Substitutions in a minibinder against a putative Pomacea canaliculata nucleotide hydrolase

The target was putative 2'-deoxynucleoside 5'-phosphate N-hydrolase 1 from Pomacea canaliculata.

Target sequence: MSAKRKIFFAGSIGGGRQYQDLYMRIIEQLKLYGNVLSEFVGNPDIDGFLQDLQWTDKQCHEQDVIWLQESDVLVAECTQPSLGVGYEIARSEAMMKKILILFQAESESELPRKIRGLHNDTTFIVKDYREEELPGLLKDFFSKL

Starting binder: REEIDIDKTSKTIKEAKDKAIREFEENGYTILRTIEVENQAMILMTDPNGNRLLYFIRKEEDGFVGILRELR

Here is the predicted structure of the unmutated complex.
Amino acid sequence: MSAKRKIFFAGSIGGGRQYQDLYMRIIEQLKLYGNVLSEFVGNPDIDGFLQDLQWTDKQCHEQDVIWLQESDVLVAECTQPSLGVGYEIARSEAMMKKILILFQAESESELPRKIRGLHNDTTFIVKDYREEELPGLLKDFFSKL
Amino acid sequence: REEIDIDKTSKTIKEAKDKAIREFEENGYTILRTIEVENQAMILMTDPNGNRLLYFIRKEEDGFVGILRELR
Repeated sequence: MSAKRKIFFAGSIGGGRQYQDLYMRIIEQLKLYGNVLSEFVGNPDIDGFLQDLQWTDKQCHEQDVIWLQESDVLVAECTQPSLGVGYEIARSEAMMKKILILFQAESESELPRKIRGLHNDTTFIVKDYREEELPGLLKDFFSKL
Repeated sequence: REEIDIDKTSKTIKEAKDKAIREFEENGYTILRTIEVENQAMILMTDPNGNRLLYFIRKEEDGFVGILRELR
């Protein structure tokens, strides 16, 4: 029996309820393929909890790196711009993790070229998606790991 | 910095969290705030001396892992 994959899901925490609901739906599908280390990203109470936690910036940074290091795969939803998600993508690339970057096809914004240029058809995959395509897209991505 | 505790008796994250809370309170800790999702939980608390701690619980194959971290 093989160990379950560990998946780090990255999404913008400050993007509002619209994105929180989307992230929770993505996380539910990711659970079919492994354990999601950052499951809290979709929880609406996470901002309040983090405020009460009063982590130093160093503690927050260190914990994020620990989760990235533990993960086998990063799945990043990038439609809402986030410096934090950008950082997590860069750290995961440096660690040579498998990376899936998702950007909504109907978005009026643009995914930065530096992020699109990560795509290499094998370890780093950048996809424009519509939500109805997501189950098949995830199946294809995880089948090739 | 980290302590790992393994709970092999609980069936759900809520059970593992509630069990941890009881054990901490029995040892003089004060629970400040909790948050949970399906497979993970976090407990913010203080020890009897007022030092702040975070206890992270994660579901594993056959149980739950707890990781204790001191805060500043």

None of these binders was made or assayed, so every structure and effect on binding is a prediction.

The first mutant was V37T/R52I/R58K. The binder's loop residue Val37 lay against target Glu39, Phe40 and Asn43, its Arg52 hydrogen-bonded to the backbone of target Asp52 and Leu53, and its Arg58 paired with target Glu70. The mutant underperformed in silico. It could not be placed reliably, but isoleucine cannot supply arginine's side-chain hydrogen bonds, which may have contributed.

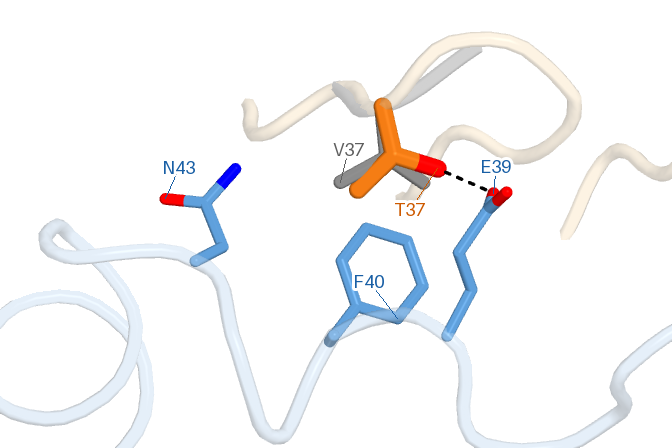
V37T (old side chain gray, new orange) beside target Glu39, Phe40 and Asn43 (blue). Dashes in these pictures mark polar contacts in a single prediction; some don't hold up in repeat predictions, and the text doesn't count them.

R33E/R69H changed two strand arginines. Binder Arg33 formed a salt bridge with target Asp52, hydrogen-bonded to the Gly48 backbone and leaned on Phe49, while binder Arg69 hydrogen-bonded to target Gln63. This mutant ranked far lower, with no dependable binding mode. Glutamate would plausibly be repelled by Asp52.

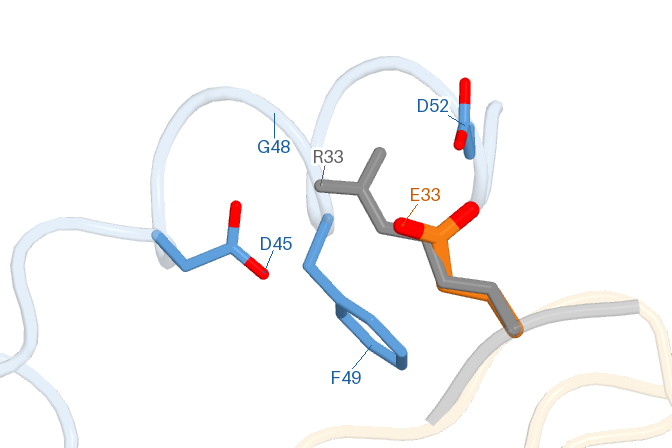
R33E, overlaid on the earlier pose, with target Gly48, Phe49 and Asp52.

Q40H/F56M altered neighboring strands. Binder Gln40 hydrogen-bonded to the backbone of target Val36 and Leu37, and both it and binder Phe56 touched target Phe40, with Phe56 also meeting Trp67. The pair outperformed the starting binder in silico and became the parent sequence. His40 stayed against target Phe40 and hydrogen-bonded to Glu39, while Met56 reached target Gln63. Histidine's polar ring may suit this mixed aromatic and acidic patch, though either substitution could be responsible.

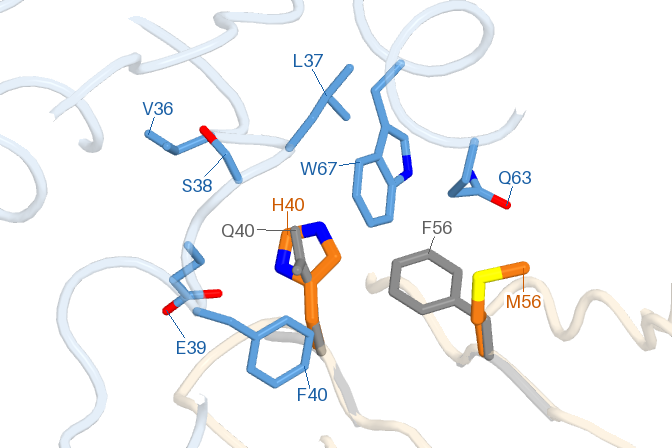
Q40H/F56M with target Leu37, Glu39, Phe40, Gln63 and Trp67.

In E2R/V37A/E61D, binder Val37 was changed along with Glu2, which grazed target Ile66, and Glu61, which grazed the target's N-terminus. The mutant ranked higher and was carried forward. Arg2 settled against target Ile66 and Asp61 against Lys4. Ala37 kept target Glu39 and Phe40 but lost Asn43, as did binder Glu36. The smaller side chain perhaps let the loop sit closer, since binder His40 gained a backbone hydrogen bond to target Glu39.

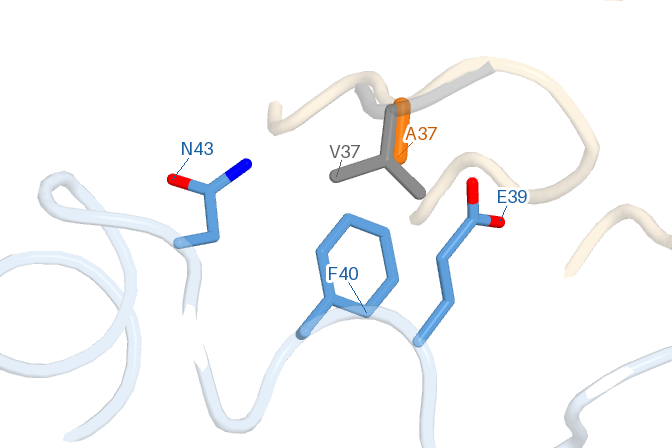
V37A with target Glu39, Phe40 and Asn43.

I35A/L54V shortened two hydrophobic strand residues. Binder Ile35 nestled among target Phe40, Asp45, Ile46 and Phe49, and binder Leu54 against Phe49, Leu53 and Trp55. It underperformed the parent sequence in silico. Ala35 reached only the phenylalanines and Val54 lost Trp55, suggesting that less nonpolar surface was buried.

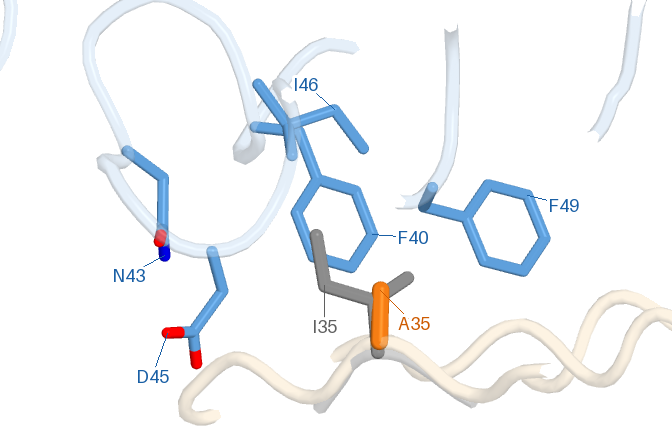
I35A with target Phe40, Asp45, Ile46 and Phe49.

R2K/R33L replaced the binder arginines at target Ile66 and Asp52. The ranking fell far lower, and no trustworthy pose emerged. Leucine can offer neither a salt bridge nor a side-chain hydrogen bond, a likelier cause than the conservative lysine.

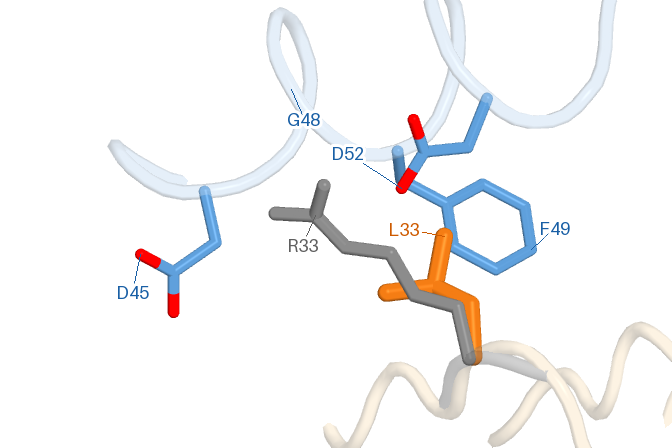
R33L, overlaid on the earlier pose, with target Gly48, Phe49 and Asp52.

Next came E26S/R69M. The binder's helical Glu26 had no steady partner, while its Arg69 by now made polar contacts with target Gln59, Glu62 and Gln63. Outperforming the parent sequence in silico, this mutant replaced it. Ser26 stayed clear of the target, Met69 rested on target Trp55, and binder Glu70 gained a backbone hydrogen bond to target Gln59. Methionine against an aromatic ring may have repaid the lost polar contacts.

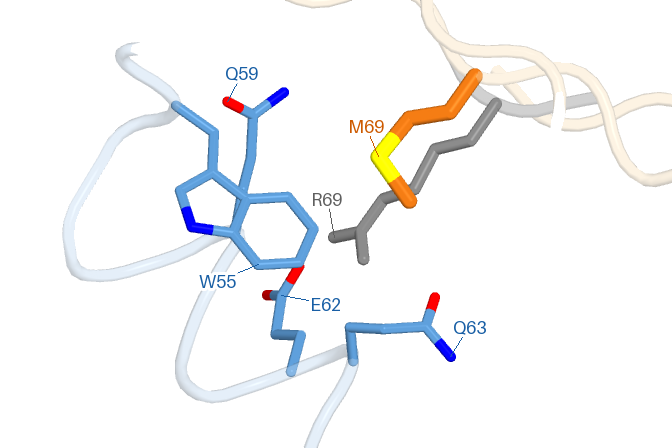
R69M with target Trp55, Gln59, Glu62 and Gln63.

R2T/N39Y/L54F involved binder Arg2, now hydrogen-bonded to target Gln63, loop residue Asn39, whose backbone bonded to target Glu39, and Leu54 in its hydrophobic patch. The result ranked far lower. Thr2 lost contact, Tyr39 added target Lys31 and Asn35, and Phe54 kept leucine's partners. Binder Met56 left target Gln63, so the added bulk may have shifted the sheet.

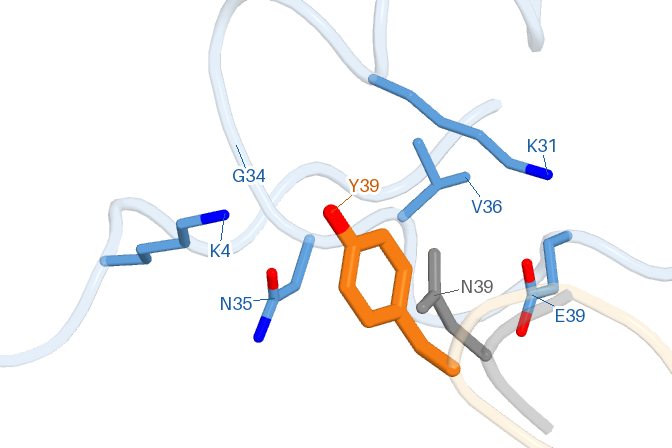
N39Y with target Lys31, Asn35 and Glu39.

L44P/M56L changed binder Leu44, which lay against target Phe49, Asp52 and Leu53, and Met56, beside target Gln63. It underperformed badly in silico and had no reliable placement. Proline lacks the amide hydrogen needed for strand pairing and probably disturbed the sheet.

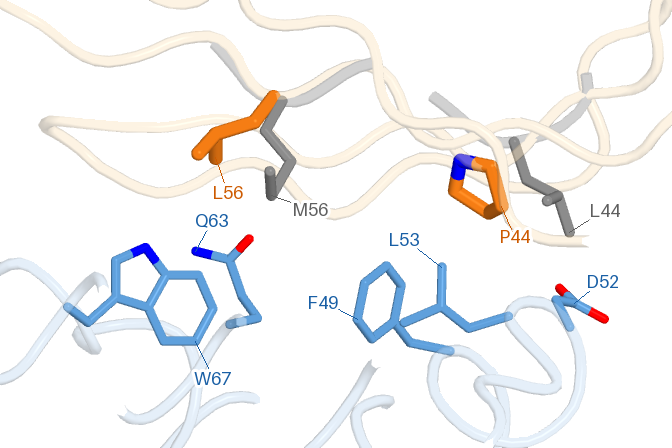
L44P/M56L with target Phe49, Asp52, Leu53, Gln63 and Trp67.

In I6P/R58Q/R72E, binder Ile6 and Arg72 had no steady partners, while Arg58 touched target Leu37 and paired with target Glu70. The mutant ranked about level, and the parent sequence stayed. Pro6 made no steady contact, Gln58 only brushed target Trp67 and Glu70, and Glu72 met target Thr56. The salt bridge was either dispensable or offset by another change.

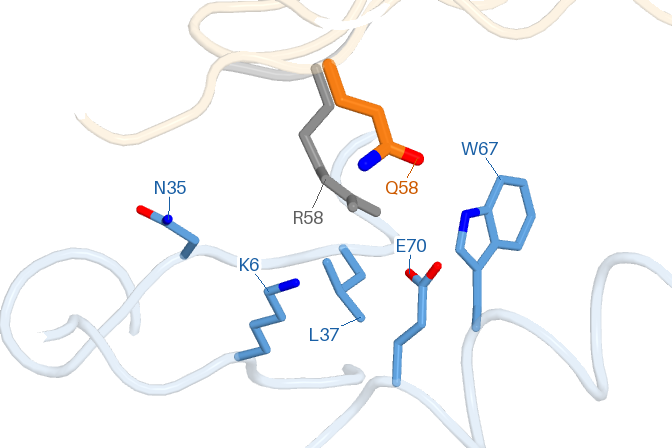
R58Q with target Leu37, Trp67 and Glu70.

E36R/R58Y revisited binder Arg58 together with Glu36, a strand residue skimming target Phe40 and Asn43. This combination ranked lower. Arg36 remained marginal, Tyr58 found no steady partner, and binder Lys59 and Asp61 lost target Asn35 and Lys4. Since glutamine had seemed tolerable at 58, the ring's bulk or the charge reversal at 36 may have mattered more than the salt bridge.

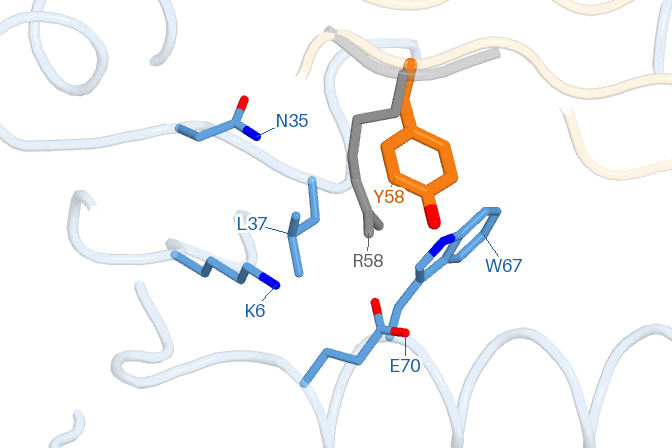
R58Y with target Leu37, Trp67 and Glu70.

R2Y/R33N exchanged the binder arginines contacting target Gln63 and Asp52. It underperformed by a wide margin in silico, without a credible pose. Asparagine is probably too short, as well as uncharged, to stand in for Arg33.

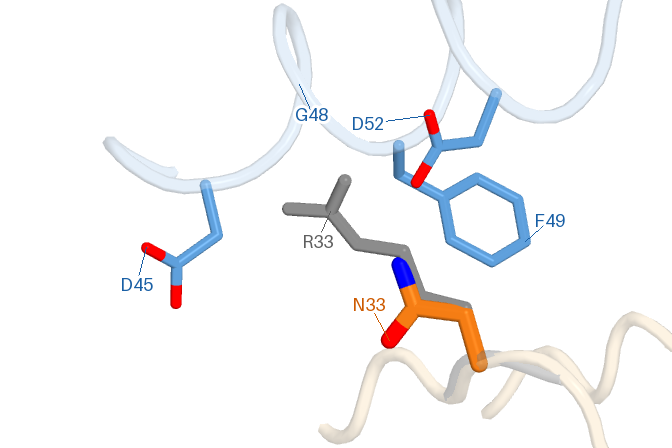
R33N, overlaid on the earlier pose, with target Gly48, Phe49 and Asp52.

I4K/D5I/R72E changed two residues in the binder's first strand and its last residue, none in steady contact with the target. It ranked higher and became the parent sequence. Glu72 touched target Thr56, Lys4 and Ile5 remained off the interface, and binder Met69 lost target Trp55. The contacts did not explain the gain, particularly as R72E had also appeared in a neutral mutant.

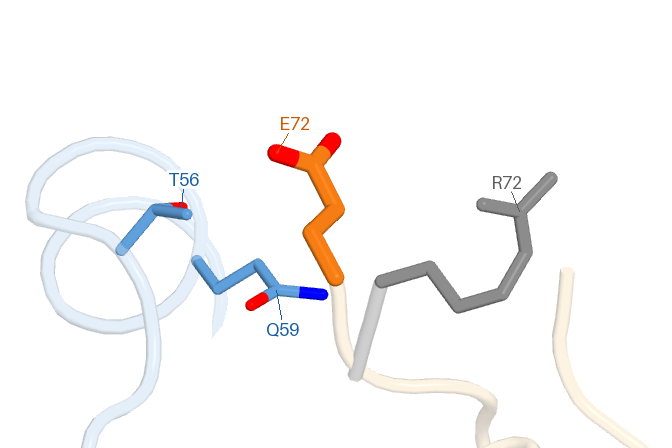
R72E with target Thr56 and Gln59.

L54K/E70N altered binder Leu54, against target Phe49, Leu53 and Trp55, and binder Glu70, whose backbone bonded to target Gln59. The mutant ranked far lower. Lys54 lost Phe49 and Asn70 lost its hydrogen bond. Putting a charge in the hydrophobic patch was probably costly.

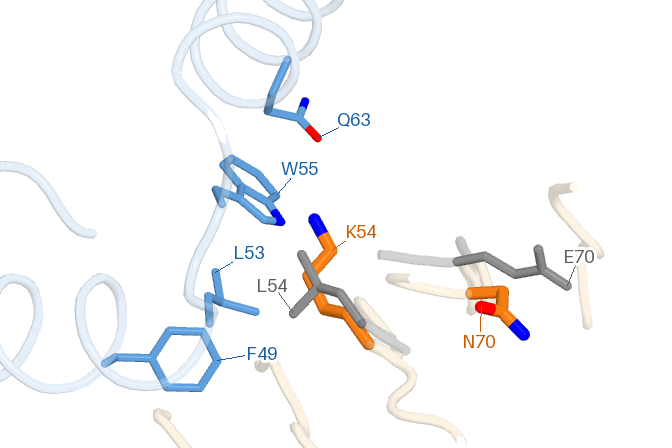
L54K/E70N with target Phe49, Leu53, Trp55 and Gln63.

In T34D/D61E/L71E, binder Thr34 and Asp61 lightly touched target Phe49 and Lys4, respectively, and Leu71 rested on target Leu53. The mutant underperformed heavily in silico. Asp34 stayed marginal and Glu61 hydrogen-bonded to the Lys4 backbone, but Glu71 lost contact, and backbone bonds to target Leu53 and Gln59 disappeared. A carboxylate probably suited the nonpolar Leu53 poorly.

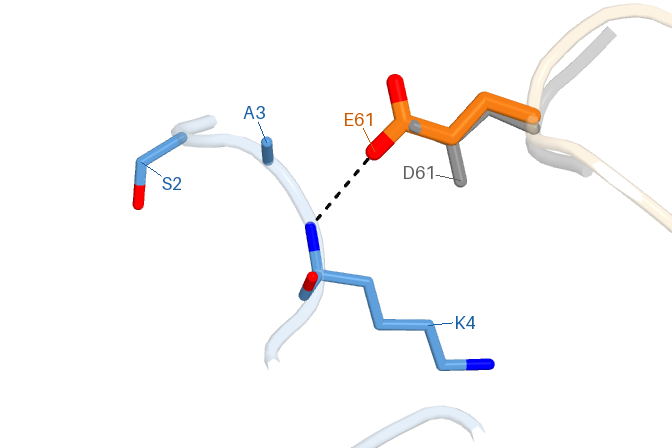
D61E with target Ser2, Ala3 and Lys4.

R33Q/E38A/E72D changed binder Arg33 at target Asp52, Glu72 at target Thr56, and loop residue Glu38, which paired with target Lys31 near the acidic Glu28 and Glu39. It ranked lower. Gln33 retained only target Phe49, Ala38 only its backbone bond to Glu39, and Asp72 no steady contact. Losing the salt bridges likely outweighed any relief of repulsion.

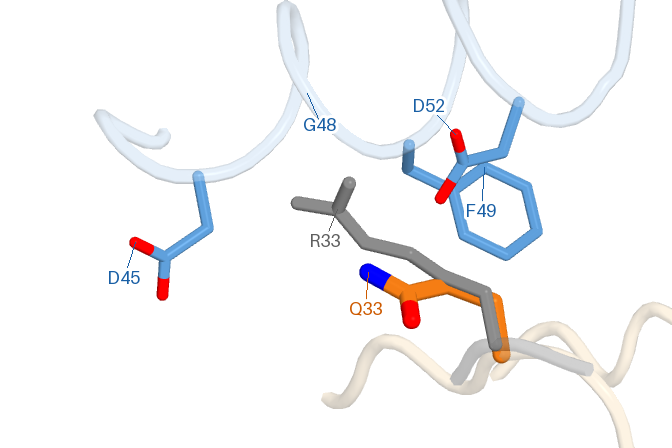
R33Q with target Gly48, Phe49 and Asp52.

E36R/E38Y/L71F enlarged the binder's marginal Glu36, its Glu38 at target Lys31 and its Leu71 at target Leu53. In silico, it underperformed the parent sequence severely. Arg36 gained nothing, Tyr38 touched Lys31 without a salt bridge, and Phe71 added target Trp55, but binder Glu70 lost its bond to Gln59. The extra ring contact apparently did not cover those losses.

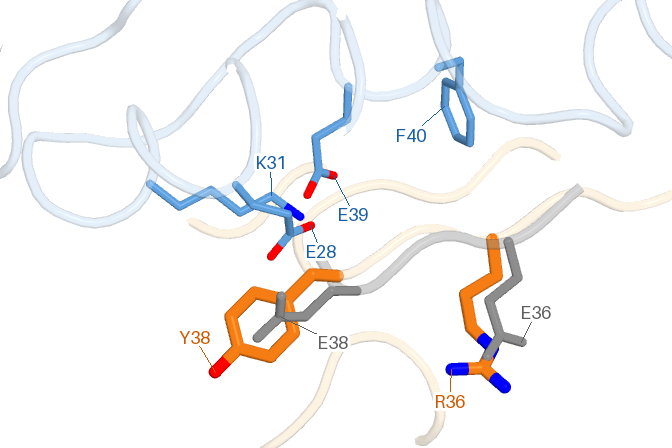
E38Y/E36R with target Glu28, Lys31, Glu39 and Phe40.

The best design ranked far higher than the start and had a confidently predicted interface. It carried E2R/I4K/D5I/E26S/V37A/Q40H/F56M/E61D/R69M/R72E.

Final binder: RREKIIDKTSKTIKEAKDKAIREFESNGYTILRTIEAENHAMILMTDPNGNRLLYMIRKEDDGFVGILMELE

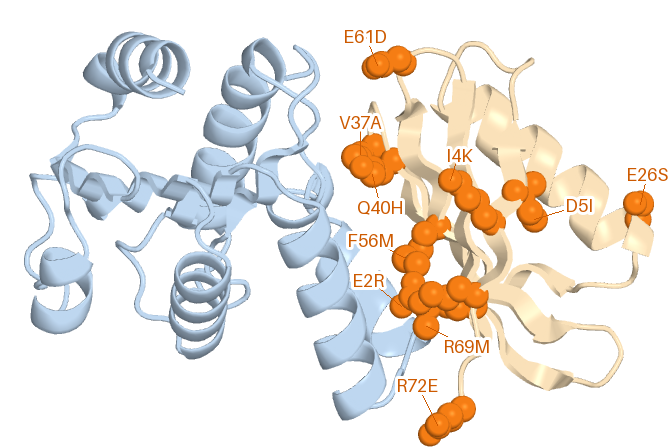
The final complex, target pale blue and binder pale orange, with side chains that differ from the start as orange spheres.

The predictions favored a sheet presenting medium-sized hydrophobic side chains, binder Ile35, Met42, Leu44, Leu54 and Leu71, to the target surface formed by Phe40, Ile46, Phe49, Leu53 and Trp55. Beside it, they favored arginine at binder 33 for target Asp52 and the Gly48 backbone, and probably at 52 for the backbone of target Asp52 and Leu53. Around target Glu39, the best design used a small residue at 37, histidine at 40 and a glutamate at 38 facing target Lys31. Binder Arg2 and Met56 met target Gln63.

Because substitutions always came in groups, each preference is an inference. The predictions argued against replacing Arg33, shrinking Ile35, placing proline at 44, or putting charged or aromatic residues at 54 and 71.